Student: The target is the pEK499-p136 HEPN domain-containing protein from Thiogranum longum: MGWCVLYGKRTCYNTAFFQIYNVMRRKPQQNILRAEDAANLYLLVLIPWELGLKKKTKGFDFEASAFKAFRETSNLDCTAFESSNELKKQMKHGLRSGVLPSNMILFLKGKNKAQGLIRAVRNAAAHGGVKESKIGSRWYICFDGNYRGKQNLYGRIQRTIFEEFLHALMSTAEHA

The starting design is a 63-residue minibinder: MTRLILELYDEGRDSIERRIRRHIRRHLRSRGFGDSREGQEAIEEIIEEILDAIRRRLRRLRR

Co-folded model of the target and the binder:
């Protein structure tokens, strides 16, 4: 008898869930994304980036209407920086103050804000810089991205709106 | 964006899924899950769960 017999509608995950749960219990330091969040990262970000978008230079629009609307309704503090040092300075200021917006992203701009943010999210996903963490009473998808030794992404999005965030983010590449 | 994703997946499903498996496997092994037979089996089950979730989302996008 396994631990998961009590999971009503989630019994469809019985075998895989027991294996994952057992392995997670043996490795307590693992903050692995839920399967649905990982799937959304692959499907909405990694696949389009690797197979279509990374070679594009035109058509990215940070102010695409869906992304702008998402930032407004979620109160996402989404701030671009010219340099990693400025980004890190803002990270440290927020951490020392103890007051951070519920949804916030700090990122290196690059030549284009939209492309730069998509690249940063993709790189974080590819290199272990995306994890789920509980902060206060809420679960967040947290980003902590470093590329070639330089901080290029830092932030968090409430898990319940993460899929909407990814759709909105990728709308900035609709015409790329 | 949905059309691009669907077109990419349809044109290269096997190649894309192989790349996803490889990436997930590498990531989980770097966290120590691959040190035992049970861990290796758990990795493969996690991979299939994620791929199943991707396939479900693909069906949703087509509607």
């Amino acid at each position: 008898m396994g631990w998961c017999v009590l999971y009503g509608k989630r019994t469809c995950y019985n075998t895989a869930f027991f294996q994952i749960y057992n392995v997670m219990r043996r490795k307590p330091q693992q903050n692995i994304l839920r399967a649905e969040d990982a799937a959304n990262l692959y499907l909405l970000v990694l696949i389009p980036w690797e197979l279509g978008l990374k070679k594009k230079t035109k058509g990215f629009d940070f102010e695409a209407s869906a992304f702008k609307a998402f930032r407004e309704t979620s109160n996402l503090d989404c701030t671009a920086f010219e340099s990693s040092n400025e980004l890190k300075k803002q990270m440290k200021h927020g951490l020392r103050s103890g007051v951070l917006p519920s949804n916030m992203i700090l990122f290196l701009k690059g030549k284009n804000k939209a492309q730069g943010l998509i690249r940063a999210v993709r790189n974080a996903a590819a290199h272990g810089g995306v994890k789920e963490s509980k902060i206060g009473s809420r679960w967040y998808i947290c980003f902590d991205g470093n590329y070639r030794g330089k901080q290029n992404l830092y932030g968090r999005i409430q898990r319940t709106i993460f899929e909407e965030f990814l759709h909105a983010l990728m709308s900035t590449a609709e015409h790329a | 964006m949905t059309r691009l994703i669907l077109e990419l997946y349809d044109e290269g499903r096997d190649s894309i899924e192989r790349r996803i498996r490889r990436h997930i496997r590498r990531h989980l092994r770097s966290r120590g899950f691959g040190d035992s037979r049970e861990g290796q089996e758990a990795i493969e089950e996690i991979i299939e769960e994620i791929l199943d979730a991707i396939r479900r989302r693909l069906r949703r996008l087509r509607r």

Where do they meet?

Tutor: The binder's three helices lie against a mostly helical site. Target Y42, L43, L44, I47, P48 and L51 offer a largely hydrophobic surface, with polar E36, N40 and E50 alongside. All structures and outcomes here are computed predictions, not laboratory measurements. Each candidate is compared with the baseline, the best design so far.

Student: The first candidate makes the binder replacements E38Q and R57F. What happens?

Tutor: E38 has no steady partner, while R57 rests against target E36 and hydrogen-bonds to N40. The pair is predicted to impair binding, and no reliable bound arrangement emerges. Phenylalanine cannot supply that hydrogen bond, which may contribute.

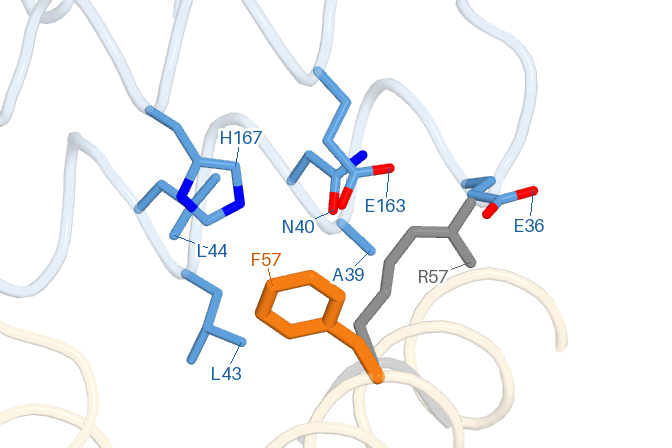
R57F near target E36, N40 and L43, with the old side chain gray, the new one orange and target residues blue. These views use one predicted model apiece and draw its polar contacts as dashes; the text counts only contacts that most of the models share.

Student: What about Y9H with E38P?

Tutor: Of these two residues, only Y9 has a steady contact, against target I47. The predicted effect is negative, with the binder's placement uncertain. Histidine offers less hydrophobic surface, and proline may disturb the third helix.

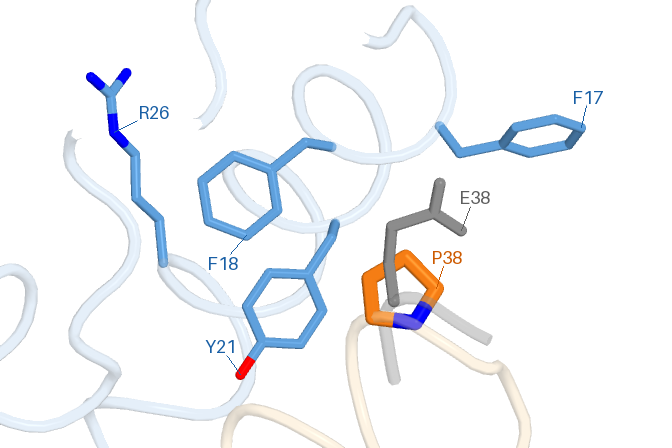
E38P with target F17, F18 and Y21.

Student: And H23R with I24L?

Tutor: Both original residues touch target Y42. H23 also hydrogen-bonds to it and to the backbone of target A126. This candidate is expected to reduce affinity. Its contacts are unresolved, but the fit around Y42 may be sensitive to side-chain shape.

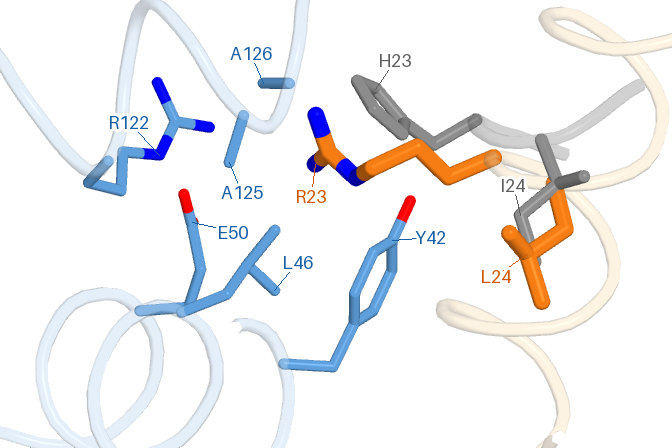
H23R and I24L near target Y42, E50 and A126.

Student: How do M1E and R57Y fare?

Tutor: M1 lies against target P48 and A173, with a backbone hydrogen bond to E174, and R57 meets target E36 and N40. The replacements are predicted to be deleterious, leaving no trustworthy pose. Either a charge beside nonpolar residues or a bulky ring at 57 could be responsible.

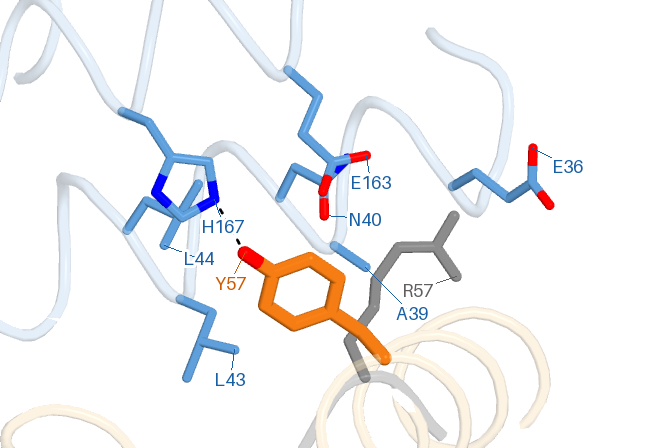
R57Y among target E36, N40 and E163.

Student: What do I20K and E49S do?

Tutor: Binder I20 touches target Y42, and E49 touches target A35. Together the replacements are predicted to diminish binding. No clear arrangement emerges, though partly burying lysine's charge where isoleucine sits could be costly.

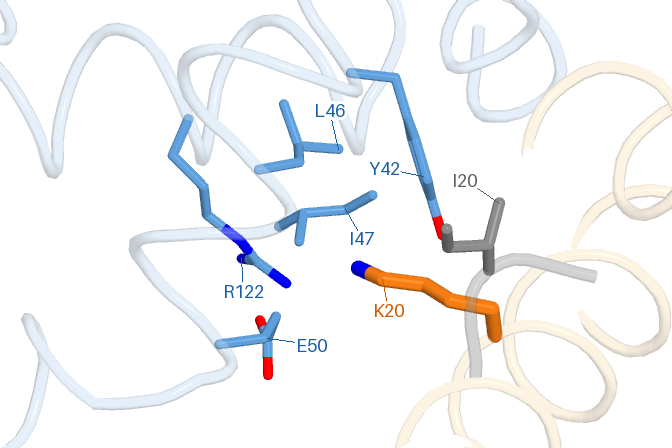
I20K near target Y42, L46 and I47.

Student: Suppose the pair is I20Y and I24P?

Tutor: Both isoleucines lean on target Y42. The predicted effect is negative, and the new contacts are uncertain. Proline probably distorts the second helix, while tyrosine may crowd its neighbours.

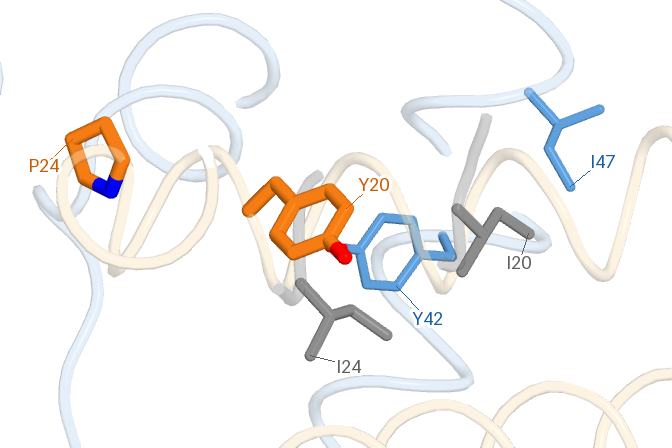
I20Y and I24P overlaid on the baseline pose, with target Y42 and I47.

Student: What about E45Y and L58F?

Tutor: E45 has no consistent contact, and L58 sits against target L43. This pair is predicted to impair binding, without a dependable pose. Phenylalanine might fit less well than leucine, but the contacts do not settle the cause.

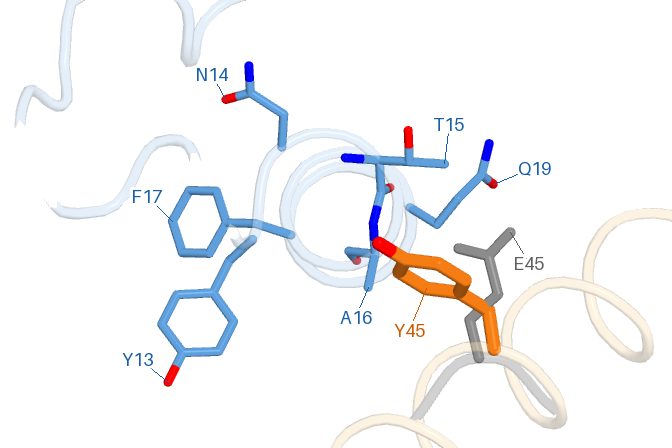
E45Y overlaid on the baseline pose, near target Y13, N14 and F17.

Student: And A53V with I54K?

Tutor: A53 grazes target A35 and A39, while I54 rests on A39. The candidate is expected to reduce affinity, so the starting design remains the baseline. The placement is unclear, but lysine plausibly suits this nonpolar patch poorly, and valine favors helices less than alanine does.

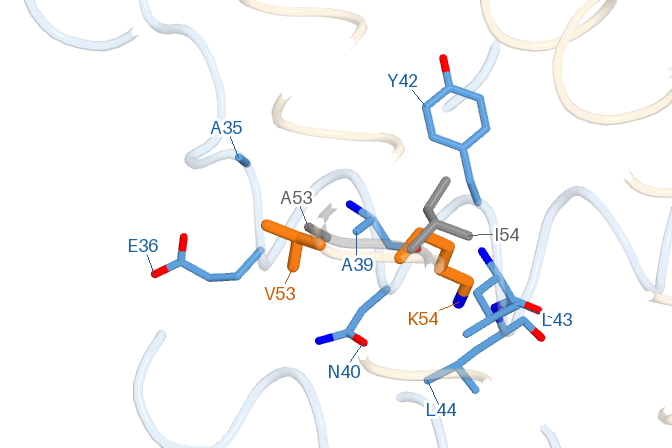
A53V and I54K overlaid on the baseline pose, with target A35, A39 and L43.

Student: How does S30R with R57Q compare?

Tutor: S30 has no steady partner, and R57 has its contacts with target E36 and N40. This pair is predicted to improve binding greatly, and both replacements enter the baseline.

The binder shifts. Q57 hydrogen-bonds to target N40 and E163 and lies against L43. Binder Y9 also reaches L43, A53 settles on target A35, and R60 forms a salt bridge with E163. Glutamine's amide can both donate and accept hydrogen bonds, which may suit this polar spot. R30 finds no steady partner, so Q57 is the likelier contributor, although neither replacement appears alone.

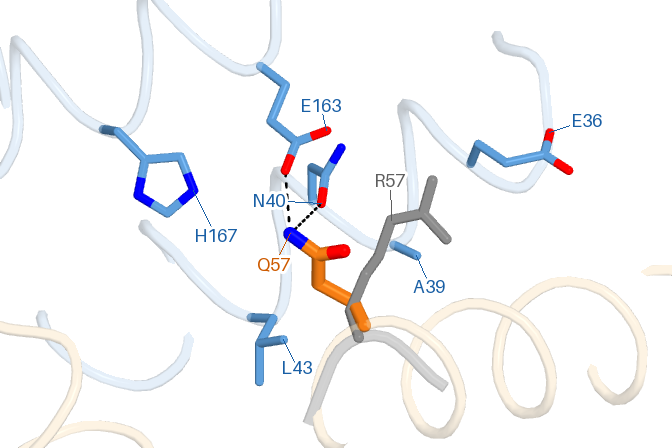
R57Q with target N40, L43 and E163.

Student: From that baseline, what do I5P and L61N do?

Tutor: I5 nestles against target L43, L44 and P48, whereas L61 only brushes target L43 and H167. The predicted effect is strongly negative, with no reliable placement. Proline may disrupt both the first helix and its hydrophobic contacts.

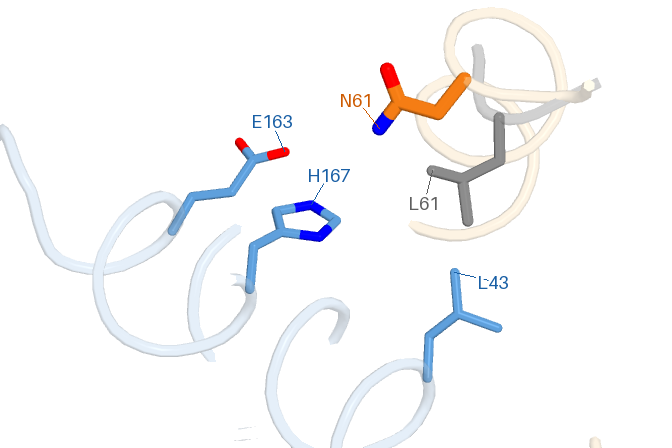
L61N overlaid on the baseline pose, near target L43, E163 and H167.

Student: What about I5L with I50A?

Tutor: I5 occupies that same patch, and I50 meets target A35 and A38. These replacements are predicted to diminish binding sharply, and the pose is unresolved. Alanine may leave a gap, and leucine's different branching may fit poorly despite its similar chemistry.

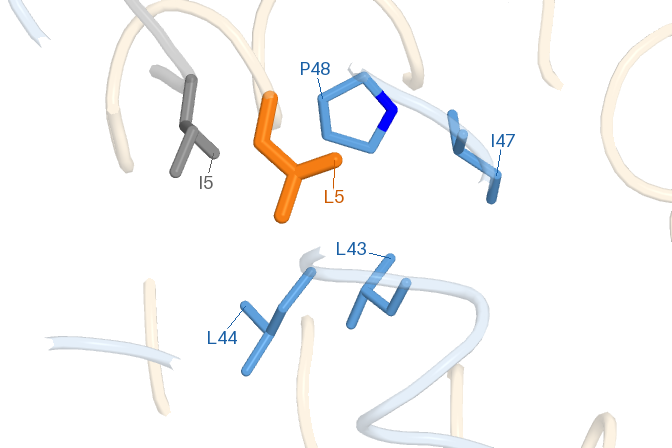
I5L beside target L43, L44 and P48.

Student: And F33L with E45D?

Tutor: In this baseline F33 just grazes target Q30, and E45 has no regular partner. The pair is predicted to be roughly neutral and is not kept. Neither new residue makes a steady contact, and binder Y9 loses its contact with target L43. Both positions probably contribute little in this pose.

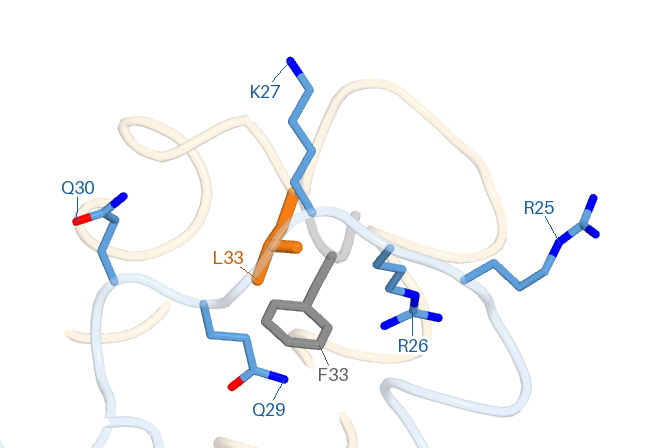
F33L near target R25, Q29 and Q30.

Student: What happens with R19Q and L61Y?

Tutor: R19 forms a salt bridge with target E50, and L61 lightly touches target L43 and H167. Affinity is expected to stay about the same, so the baseline stands. The pose shifts, with Y61 resting on H167 and binder I54 reaching L43. The salt bridge disappears, as do M1's contacts with target A173 and E174. Gains and losses may cancel.

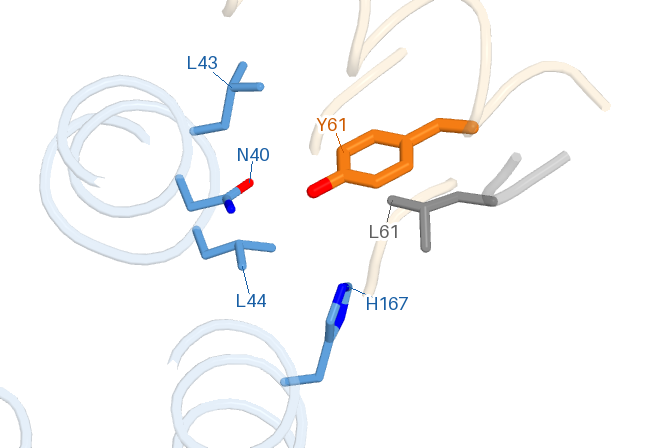
L61Y with target L43 and H167.

Student: How about I16T with H23Y?

Tutor: I16 touches target I47 and L51. H23 lies against target Y42 and A126, hydrogen-bonding to both. The candidate is predicted to boost binding greatly, and both replacements are carried forward.

Y23 lies against target L46, E50 and A126 and hydrogen-bonds to E50 and R122, while T16 keeps only I47. Binder I20 gains a contact with I47 as Y9 loses one, and binder H27 and R31 engage target N31. Tyrosine's longer reach plausibly lets its ring pack while its hydroxyl meets charged partners, though its share cannot be separated from threonine's.

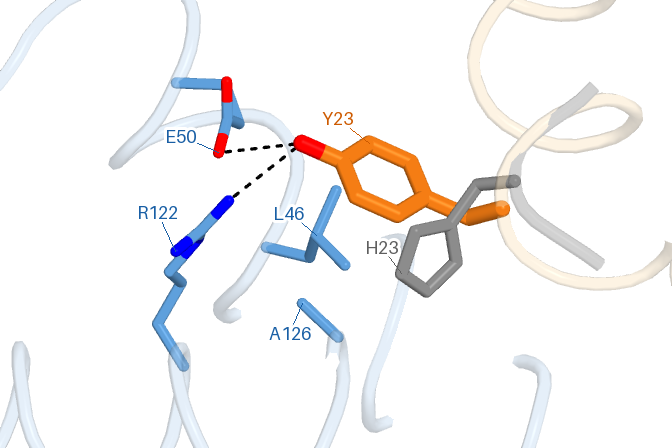
H23Y with target L46, E50, R122 and A126, the old binder overlaid on the new pose.

Student: What do G12N and E49R do to this baseline?

Tutor: G12 sits in a loop without a steady partner. E49 now touches target Y7 and Y21, hydrogen-bonds to Y21 and forms a salt bridge with R25. The pair is predicted to be strongly deleterious.

The binder moves, leaving N12 skimming target L51 and R49 skimming target A35. Binder Y9 regains target I47, but I20 loses target Y42, L28 loses target M24, and H27 loses its hydrogen bond to target N31. Reversing the charge beside R25 is a likely cause, though the loop may also need glycine's flexibility.

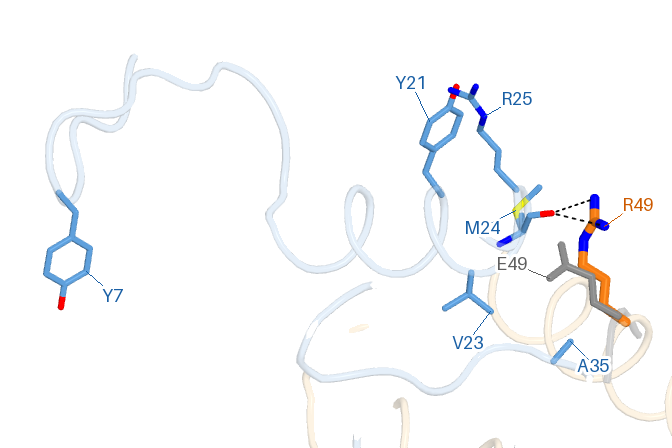
E49R with target Y7, Y21, R25 and A35.

Student: And if E49R comes with H27E?

Tutor: E49 has those same partners, while H27 touches target G128 and hydrogen-bonds to the backbone of N31. This candidate is expected to reduce affinity greatly, and it has no dependable pose. The shared E49R looks more suspect, but losing histidine's contacts may matter too.

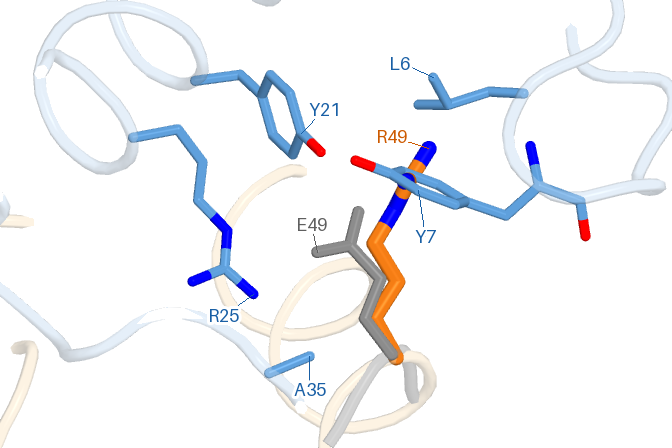
E49R overlaid on the baseline pose, near target Y7, Y21 and R25.

Student: What about Y23F with I54W?

Tutor: Y23 packs beside target L46 and A126 and hydrogen-bonds to E50 and R122, while I54 rests on target A39 and L43. The replacements are predicted to impair binding severely, with the new contacts unresolved. Phenylalanine lacks the hydroxyl for those bonds, and tryptophan may be too large for its space. Either could explain the result.

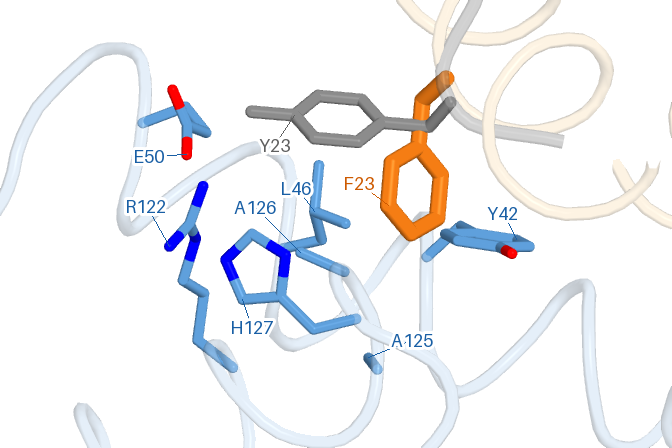
Y23F overlaid on the baseline pose, with target L46, E50 and R122.

Student: Which design comes out best overall?

Tutor: The one carrying I16T, H23Y, S30R and R57Q, which together are expected to enhance affinity greatly over the start. Its interface is confidently predicted, and its sequence is: MTRLILELYDEGRDSTERRIRRYIRRHLRRRGFGDSREGQEAIEEIIEEILDAIRRQLRRLRR

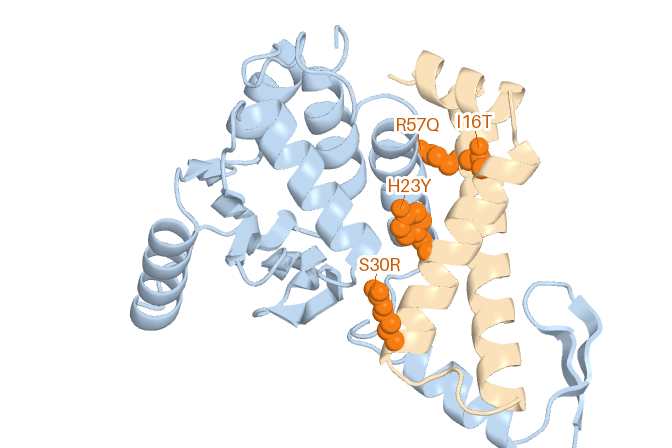
The whole final complex, with the target pale blue, the binder pale orange and side chains that differ from the start as orange spheres.

Student: So what does this target want from a binder?

Tutor: The predictions favor closely fitted hydrophobic side chains: binder I5 against target L43, L44 and P48, binder I20, I24 and I50 around target Y42, and binder I54 and L58 against L43.

Around these they favor matched polar groups. Tyrosine at binder position 23 reaches target E50 and R122, glutamine at 57 reaches target N40 and E163, glutamate at 49 meets target Y21 and R25, and histidine at 27 meets the backbone of target N31. Binder F33 and E45 also engage the target in the final model, around its M24 and F17 respectively, so their earlier tolerance may no longer hold.

The predictions argue against prolines in the helices, lysine at hydrophobic positions 20 and 54, a positive charge at 49, aromatic rings at 57, and shrinking 50 or greatly enlarging 54. Every candidate pairs two replacements, so each of these single-position preferences remains an inference.